Mutating a minibinder against small ribosomal subunit protein bS6

The site on small ribosomal subunit protein bS6 from Verrucomicrobiota posed a problem of mixed chemistry. Its strands carried nonpolar side chains among charged ones, with a lysine and an arginine on a neighbouring helix. A binder had to cover the greasy surface while leaving the polar groups either partnered or in water.

Target sequence: MHTKTYKASFILDTHNYNQPTETIIERLKTVITSIQGEILNVLDMGDKALSRVTKQKFTSGRYVQIDIKGPGSIPQVLKEKLRLDKTINRILIETI

Starting binder, 64 residues: GEEEVRLPFYSPNIPPGELEIIIRRDRNGIYRLYVRRRGRERYIAESRSHKNIIILALQWLRQQ

Modelled complex:
């Protein structure tokens, strides 16, 4: 069984669903471990609003990064497990 | 040399396979963000900070 290391970056929607960041992060950890991912690190990057990508102002969101060690299926299965969770706005996954 | 990665992502507004998120790092340490769609590549942003270029990619995805 071959494992890889990933950095999964998330935008969390803590405001519209009235859930604290910590509650959402614990749910993320539970999902990740349920698909045989090992949590190596969790970084809560706080609220971010970066306007350089577009000319429109962007509402802030909560940005979190989680380093994961696990099977090659992690990027696909993580996205599948989280697609119905409305508190997870966007996911971007790097293999590191 | 220049390093390039394509990043898996989830966005509720973008069907699977419709586009690719690409990040390239040049010899001077500048990260550049591109989107490839239907064989056409578009420059989006750049930053000397890897952390910031990832944040910019997420924000771009959120706008779509």
């Amino acid at each position: 069984m071959h494992t890889k290391t990933y950095k999964a970056s998330f935008i969390l929607d803590t405001h519209n669903y009235n859930q604290p960041t910590e509650t959402i992060i614990e749910r993320l950890k539970t999902v990740i471990t349920s698909i045989q991912g090992e949590i190596l690190n969790v970084l809560d990057m706080g609220d971010k609003a970066l306007s350089r990508v577009t000319k429109q102002k962007f509402t802030s969101g909560r940005y979190v990064q989680i380093d994961i060690k696990g099977p090659g299926s992690i990027p696909q299965v993580l996205k599948e497990k989280l697609r119905l969770d409305k508190t997870i706005n966007r996911i971007l996954i790097e293999t590191i | 040399g220049e390093e390039e990665v394509r990043l898996p992502f989830y966005s509720p507004n973008i069907p699977p396979g419709e586009l690719e998120i690409i990040i390239r790092r040049d010899r001077n340490g500048i990260y550049r963000l591109y989107v490839r769609r239907r064989g056409r590549e578009r420059y989006i942003a750049e930053s000397r900070s890897h952390k910031n270029i990832i944040i910019l990619a997420l924000q771009w995805l959120r706008q779509q």

Every structure and binding effect described here was predicted by computation, and none was measured. In the starting model, the binder's first strand paired with the target's backbone at Ile91 and Ile93, and its helix lay across the target's sheet. Each variant was made from the running best, initially this design, and compared with it.

Variant 1. Lysine 51 to isoleucine and arginine 62 to lysine, both in the binder's helix, gave predicted binding on par with that of the running best. Ile51 rested against the target's Met45, as the lysine had. Lys62 kept the arginine's contacts with the target's Ile11 and Arg90, including a hydrogen bond from its own backbone to Arg90, and also reached Asn89. The interface had changed little, and neither mutation was kept.

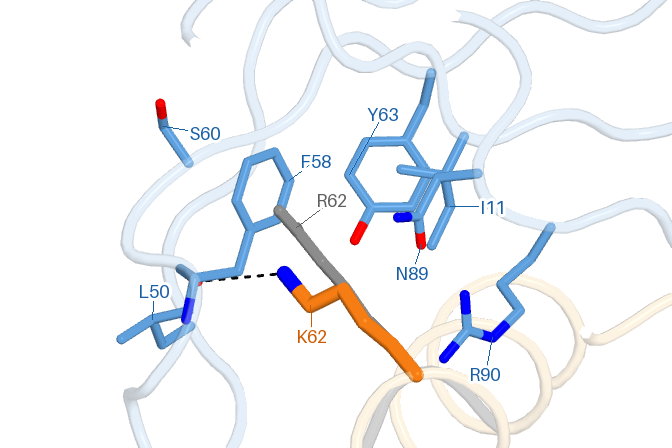
Arginine 62 to lysine near the target's Ile11, Asn89 and Arg90, with the old side chain gray, the new one orange and target residues blue, as in all the close-ups. Each close-up shows one of several predicted models, with close polar atoms joined by dashes; a bond that most other predictions lack is treated as absent in the text.

Variant 2. With glutamate 3 to tyrosine in the first strand and arginine 62 to lysine in the helix, the running best was outperformed in predicted binding. Neither residue at position 3 made lasting contact with the target, and Lys62 reproduced the arginine's interactions with the target's Ile11 and Arg90. The contacts did not explain the gain. Lys62 had brought no net benefit in variant 1, but with a different partner, so neither mutation could be credited alone. Both were carried forward.

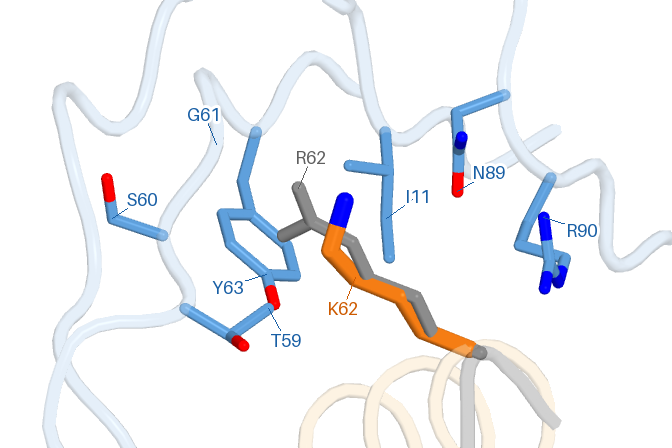
Arginine 62 to lysine, with the target's Ile11, Ser60, Tyr63 and Arg90.

Variant 3. Lysine 51 to methionine, in the helix, left the modelled interaction with the target unaffected. Both side chains leaned on the target's Met45. Lysine, isoleucine and methionine had now all made that contact, which suggested that a stretch of nonpolar side chain sufficed and that the charge mattered little. Lys51 stayed.

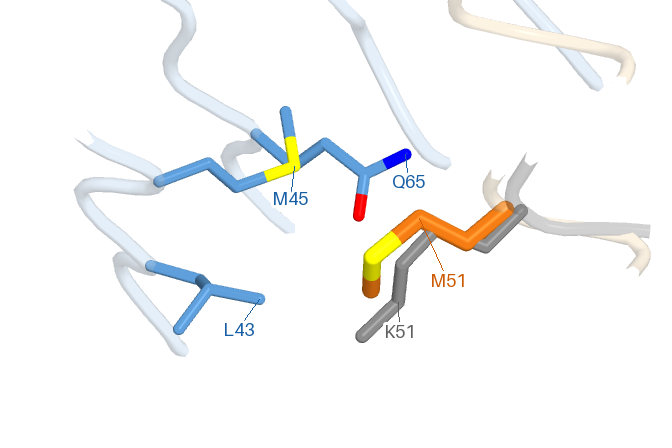
Lysine 51 to methionine, with the target's Leu43, Met45 and Gln65.

Variant 4. Serine 11 to tyrosine, in the loop after the first strand, was combined with leucine 56 to tryptophan in the helix, and predicted binding was far weaker than that of the running best. Ser11 had hydrogen-bonded to the target's Arg90, and Leu56 had touched the target's Val53. The variant could not be placed reliably on the target, so its contacts were unknown. Either large ring might have crowded the interface, and the tyrosine might have cost the bond to Arg90. Both mutations were dropped.

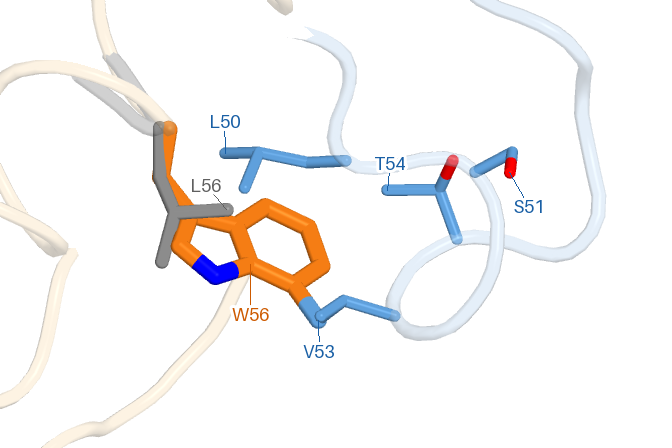
Leucine 56 to tryptophan, with the target's Leu50, Val53 and Thr54.

Variant 5. When leucine 58 to tyrosine was made in the helix, the running best remained by far the better predicted binder. Leu58 had sat in a patch formed by the target's Ser9, Ile11, Tyr63, Arg90 and Leu92. No trustworthy arrangement of the complex emerged with tyrosine. A longer, flat side chain ending in a hydroxyl probably fitted poorly in a space that suited a compact aliphatic group. The leucine was retained.

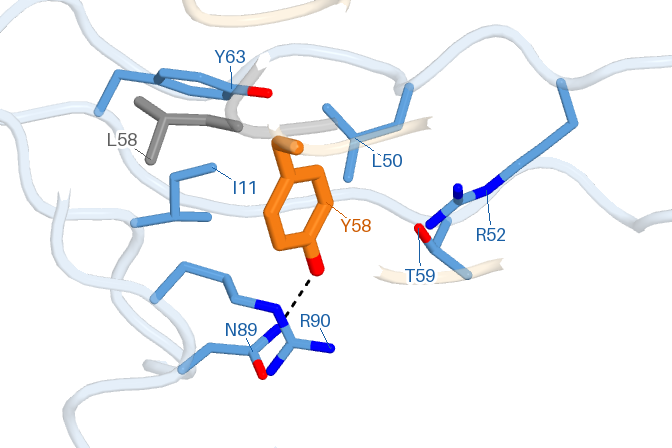
Leucine 58 to tyrosine, with the target's Ile11, Tyr63 and Arg90.

Variant 6. With the helix mutations isoleucine 55 to phenylalanine and leucine 58 to tyrosine, the predicted interaction suffered badly. Ile55 had lain against the target's Met45 and Lys48, one turn from Leu58, and the variant's position on the target was again uncertain. Tyr58 alone had already caused a large loss, so all that could be said of Phe55 was that it did not rescue it. Neither was adopted.

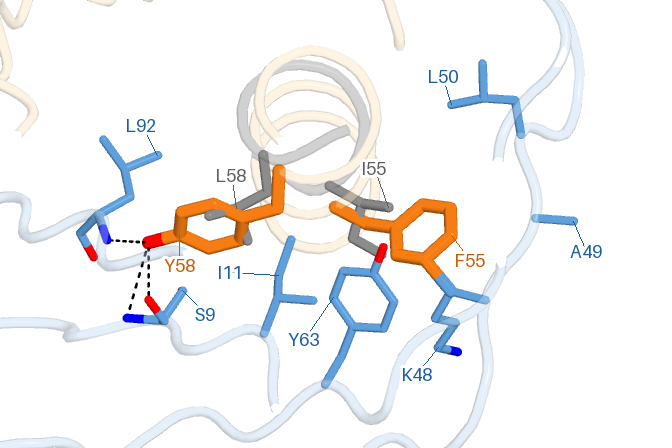
Leucine 58 to tyrosine and isoleucine 55 to phenylalanine, with the target's Ile11, Lys48, Leu50, Tyr63 and Leu92.

Variant 7. The alanine 57 to valine variant, also altered in the helix, was predicted to bind far more weakly than the running best. Ala57 had only grazed the target's Leu92, and the valine variant gave no dependable model of the complex. So light a contact did not account for the loss. Valine is bulkier, branches close to the backbone and favors helices less than alanine, so it may have disturbed the binder's own structure. Ala57 remained.

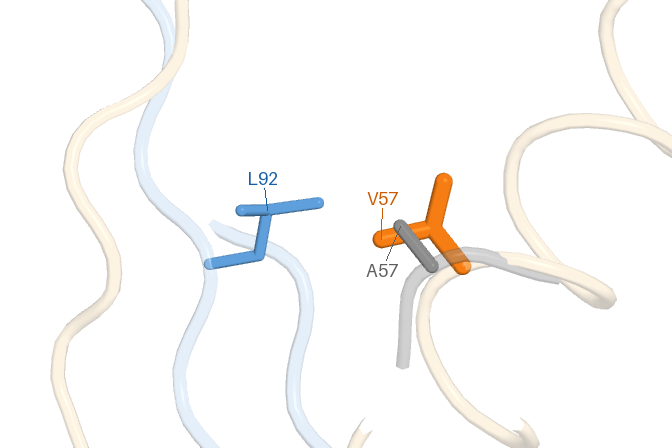
Alanine 57 to valine, with the target's Leu92.

Variant 8. After tyrosine 10 to glutamate in the first strand, the running best was still the better predicted binder by a wide margin. Tyr10 had lain against the target's Lys79, Arg83 and Ile91, hydrogen-bonding to the backbone of Arg83 while its own backbone paired with Ile91. A negative charge might seem suited to those basic residues, yet the variant found no credible placement. Their long hydrocarbon stems apparently offered a surface better served by a ring. The mutation was discarded.

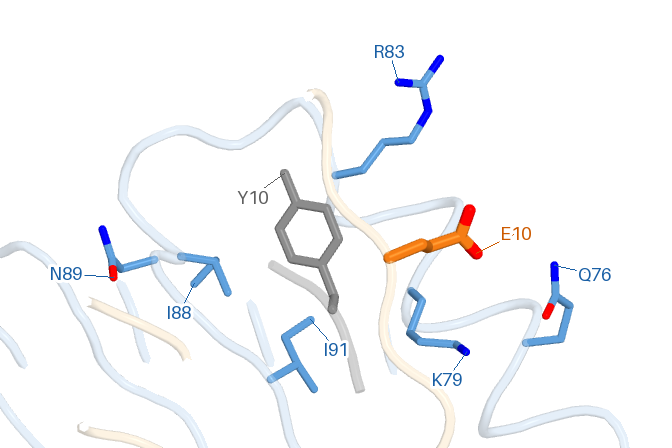
Tyrosine 10 to glutamate, with the variant laid onto the earlier design's pose, near the target's Lys79, Arg83 and Ile91.

Variant 9. Leucine 7 to asparagine and proline 8 to arginine, both in the first strand, made the computed interaction suffer. Asn7 still met the target's Leu92 and Glu94. Arg8 kept the backbone hydrogen bond to the target's Ile93 and the contact with Pro75, but lost the proline's packing against Ile93, while the binder's Ile21 newly reached Leu92. A polar amide on Leu92 or an added positive charge near the target's Lys79 could each have been costly. Neither mutation went forward.

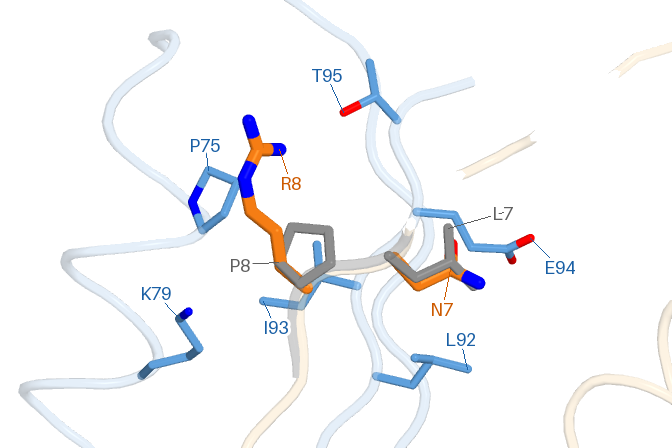
Proline 8 to arginine and leucine 7 to asparagine, with the target's Pro75, Lys79, Leu92, Ile93 and Glu94.

Variant 10. Tyrosine 10 to histidine in the first strand and tyrosine 43 to phenylalanine in the fourth gave weaker predicted binding than the running best. His10 preserved the packing with the target's Lys79, Arg83 and Ile91 and the strand pairing, but lacked the hydrogen bond to the Arg83 backbone, plausibly because it was too short. Position 43 stayed clear of the target. Elsewhere, the binder's Gln59 lost its hydrogen bond to the target's Tyr63, and the binder's Gln63 left the target's Thr54. His10 was the likelier cause, though it was not isolated, and both tyrosines were kept.

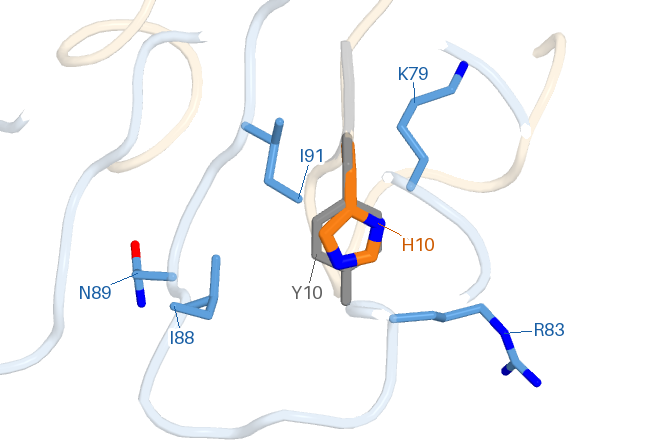
Tyrosine 10 to histidine, with the target's Lys79, Arg83 and Ile91.

Variant 11. Against leucine 58 to glutamine, the running best was much the better binder in the prediction. The binder took up a different pose, in which Gln58 had no stable contact with the target and the leucine's seat among the target's Ile11, Tyr63 and Leu92 was given up. Glutamine is close to leucine in size but polar, so, taken with the tyrosine result, this implied a need for both shape and hydrophobicity. Leu58 stayed.

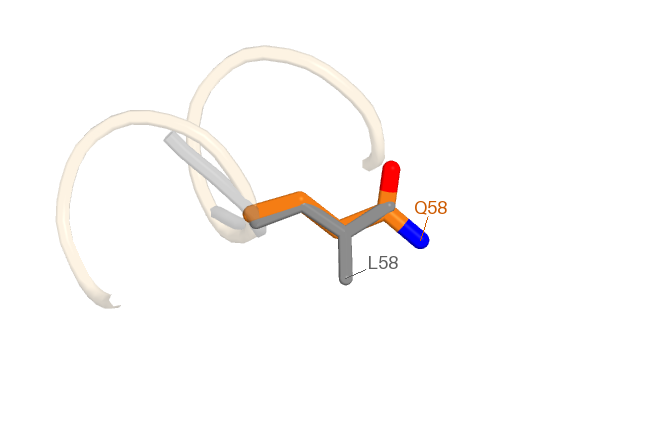
Leucine 58 to glutamine, with the old binder laid onto the new pose and no target residue close enough to be drawn.

Variant 12. With valine 5 to serine in the first strand, the predicted interaction benefited. Neither side chain engaged the target consistently, but the binder's Leu7 gained contact with the target's Ile93, and its Ile21 with Leu92. The effect looked indirect: the smaller, polar residue may have let the binder settle closer to the target's strand. This variant became the running best.

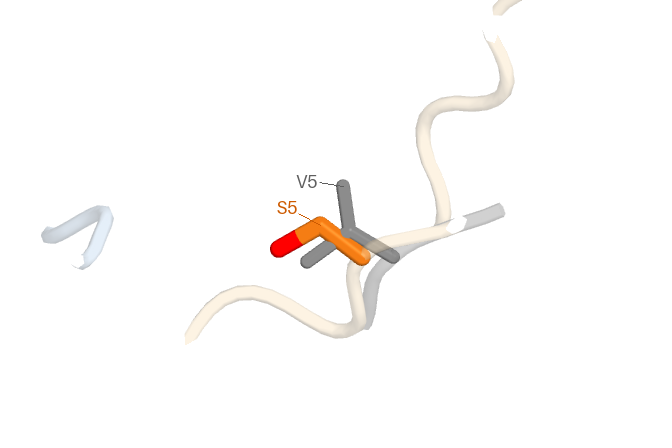
Valine 5 to serine, with no target residue close enough to be drawn.

Variant 13. Proline 8 to serine, in the same strand, gave stronger predicted binding than the running best. Ser8 gave up the proline's packing with the target's Pro75 and Ile93, kept the backbone bond to Ile93 and added a hydrogen bond to Lys79. The binder's Ser5 now touched and hydrogen-bonded to the target's Glu94, and its His50 reached the target's Lys7, although its Ile54 left Glu94. A small hydroxyl seemed a good partner for Lys79, and removing the proline ring may have eased the strand into place. Ser8 was carried forward.

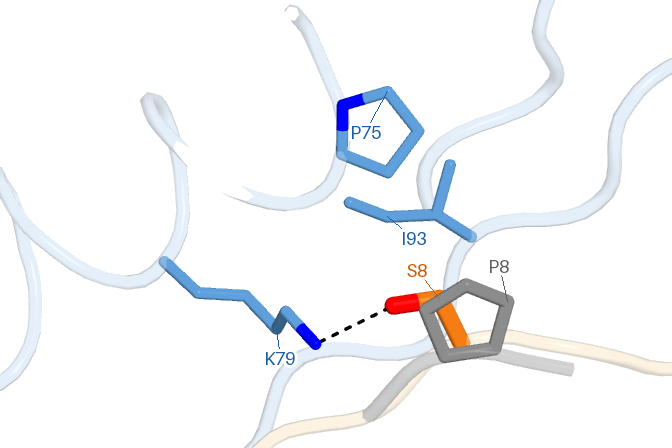
Proline 8 to serine, with the target's Pro75, Lys79 and Ile93.

Variant 14. When serine 8 to proline in the strand was paired with lysine 51 to asparagine in the helix, the running best came out as the better predicted binder. Pro8 recovered its packing with the target's Pro75 and Ile93 but lost the bond to Lys79, and the binder's Ser5 let go of Glu94, mirroring variant 13. The short, polar Asn51 left the target's Met45 and only brushed Gln65, and the binder's Ile55 lost the target's Tyr63. The reversal at position 8 could explain a loss by itself, leaving the asparagine's share unknown. Neither was kept.

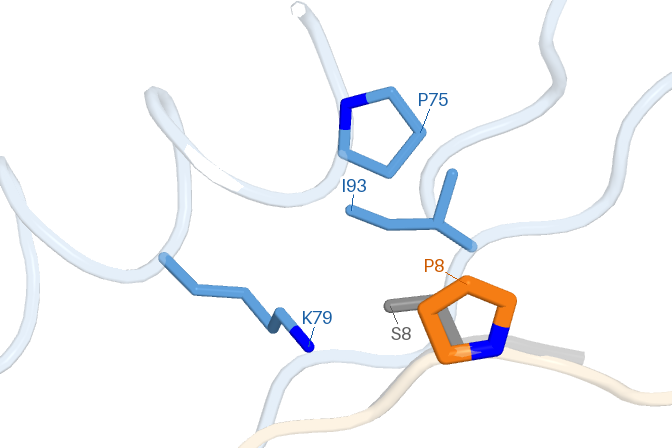
Serine 8 to proline, with the target's Pro75, Lys79 and Ile93.

Variant 15. Under glutamine 59 to arginine, in the helix, the modelled interaction suffered. Gln59 had lain against the target's Leu50 and Tyr63 and hydrogen-bonded to the latter, whereas Arg59 merely skimmed Tyr63. The binder's Ile55 traded the target's Lys48 for Ala49, and Leu58 lost contact with Arg90. The neutral amide apparently had a length and bonding geometry that the longer, charged group could not match. Gln59 was retained.

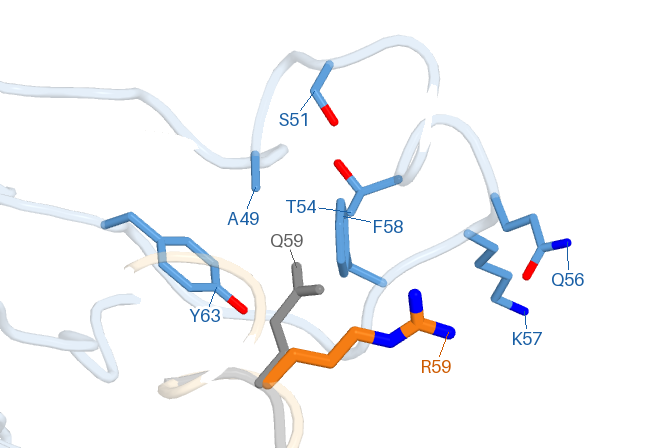
Glutamine 59 to arginine, with the target's Ala49, Phe58 and Tyr63.

Variant 16. Asparagine 13 to glutamate in the loop and lysine 62 to glutamine in the helix left predicted binding far weaker than that of the running best. Position 13 had only marginal contact with the target's Arg90 either way. Lys62 had by now formed a hydrogen bond to the backbone of the target's Ser60. Gln62 lost this and the Ile11 contact, touching Leu50 instead while still holding Arg90, and the binder's Leu58 slipped off Arg90. This hinted that position 62 needed a long basic side chain, but Glu13 could not be cleared. Both were dropped.

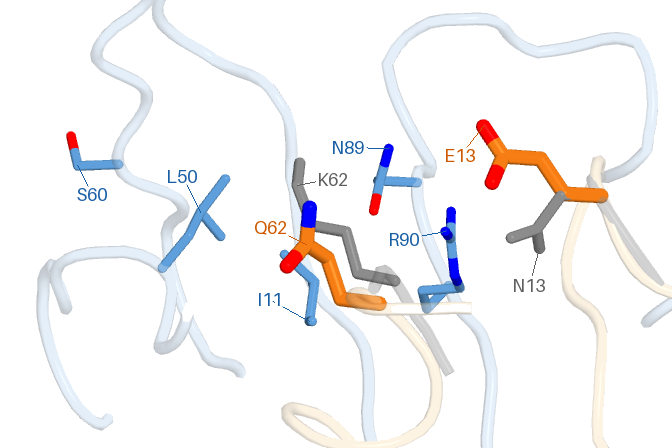
Lysine 62 to glutamine and asparagine 13 to glutamate, with the target's Ile11, Leu50, Ser60 and Arg90.

Variant 17. With proline 12 to tyrosine in the loop and glutamine 63 to valine in the helix, the running best was far the better predicted binder. Pro12 had sat against the target's Arg90, which Tyr12 scarcely reached. Position 63 stayed at the fringe of the target's Val53, and the binder's Ile55 lost the target's Lys48. These modest changes did not fully explain so large a loss, though the proline may have been holding the loop in shape. Neither mutation was adopted.

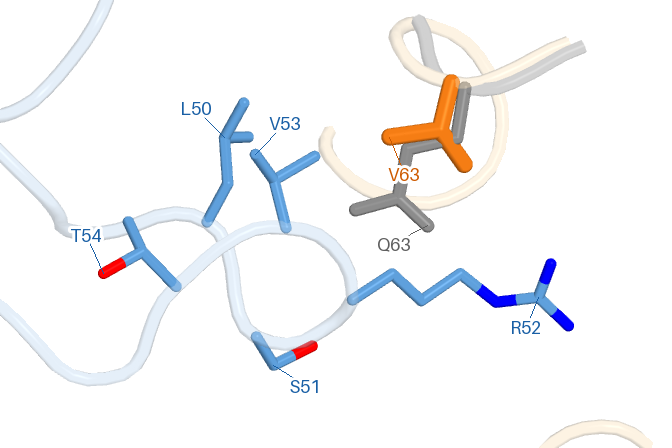
Glutamine 63 to valine, with the target's Leu50, Val53 and Thr54.

The best design overall was variant 13, which carried glutamate 3 to tyrosine, valine 5 to serine, proline 8 to serine and arginine 62 to lysine. It was predicted to bind far better than the starting design, with a confidently modelled interface.

Final sequence: GEYESRLSFYSPNIPPGELEIIIRRDRNGIYRLYVRRRGRERYIAESRSHKNIIILALQWLKQQ

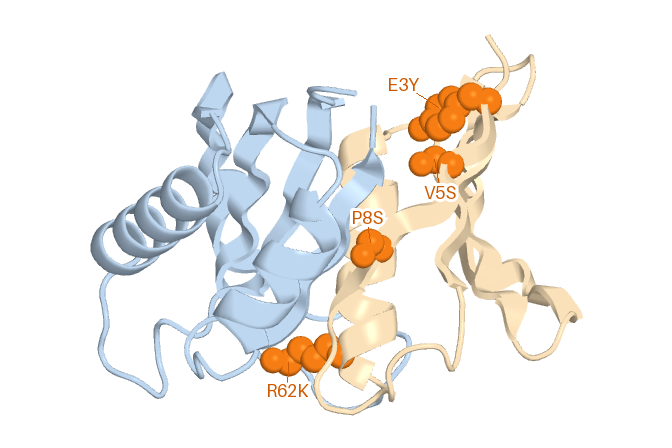
The whole final complex, with the target pale blue, the binder pale orange and the side chains that differ from the start as orange spheres.

The predictions favored a binder that paired its first strand with the target's Ile91 and Ile93 through the backbone of positions 10 and 8. On that strand they preferred tyrosine at 10, covering the target's Lys79 and Arg83 and bonding to the Arg83 backbone, and small hydroxyl side chains at 5 and 8 for Glu94 and Lys79. Leu7 covered the target's Leu92, and Ser11 and Pro12 met Arg90, although these were only ever changed alongside other residues.

In the helix, the predictions favored leucine at 58 for the target's Ile11, Tyr63 and Leu92, alanine at 57, and glutamine at 59 to bond with Tyr63. Position 62 appeared to suit lysine or arginine, while 51 accepted lysine, isoleucine or methionine against the target's Met45. The clearest mutations to avoid were tyrosine or glutamine at 58, valine at 57, glutamate at 10 and, less severely, arginine at 59. Overall, the models rewarded leaving the close-fitting nonpolar contacts intact and placing small hydrogen-bonding groups along the paired strand.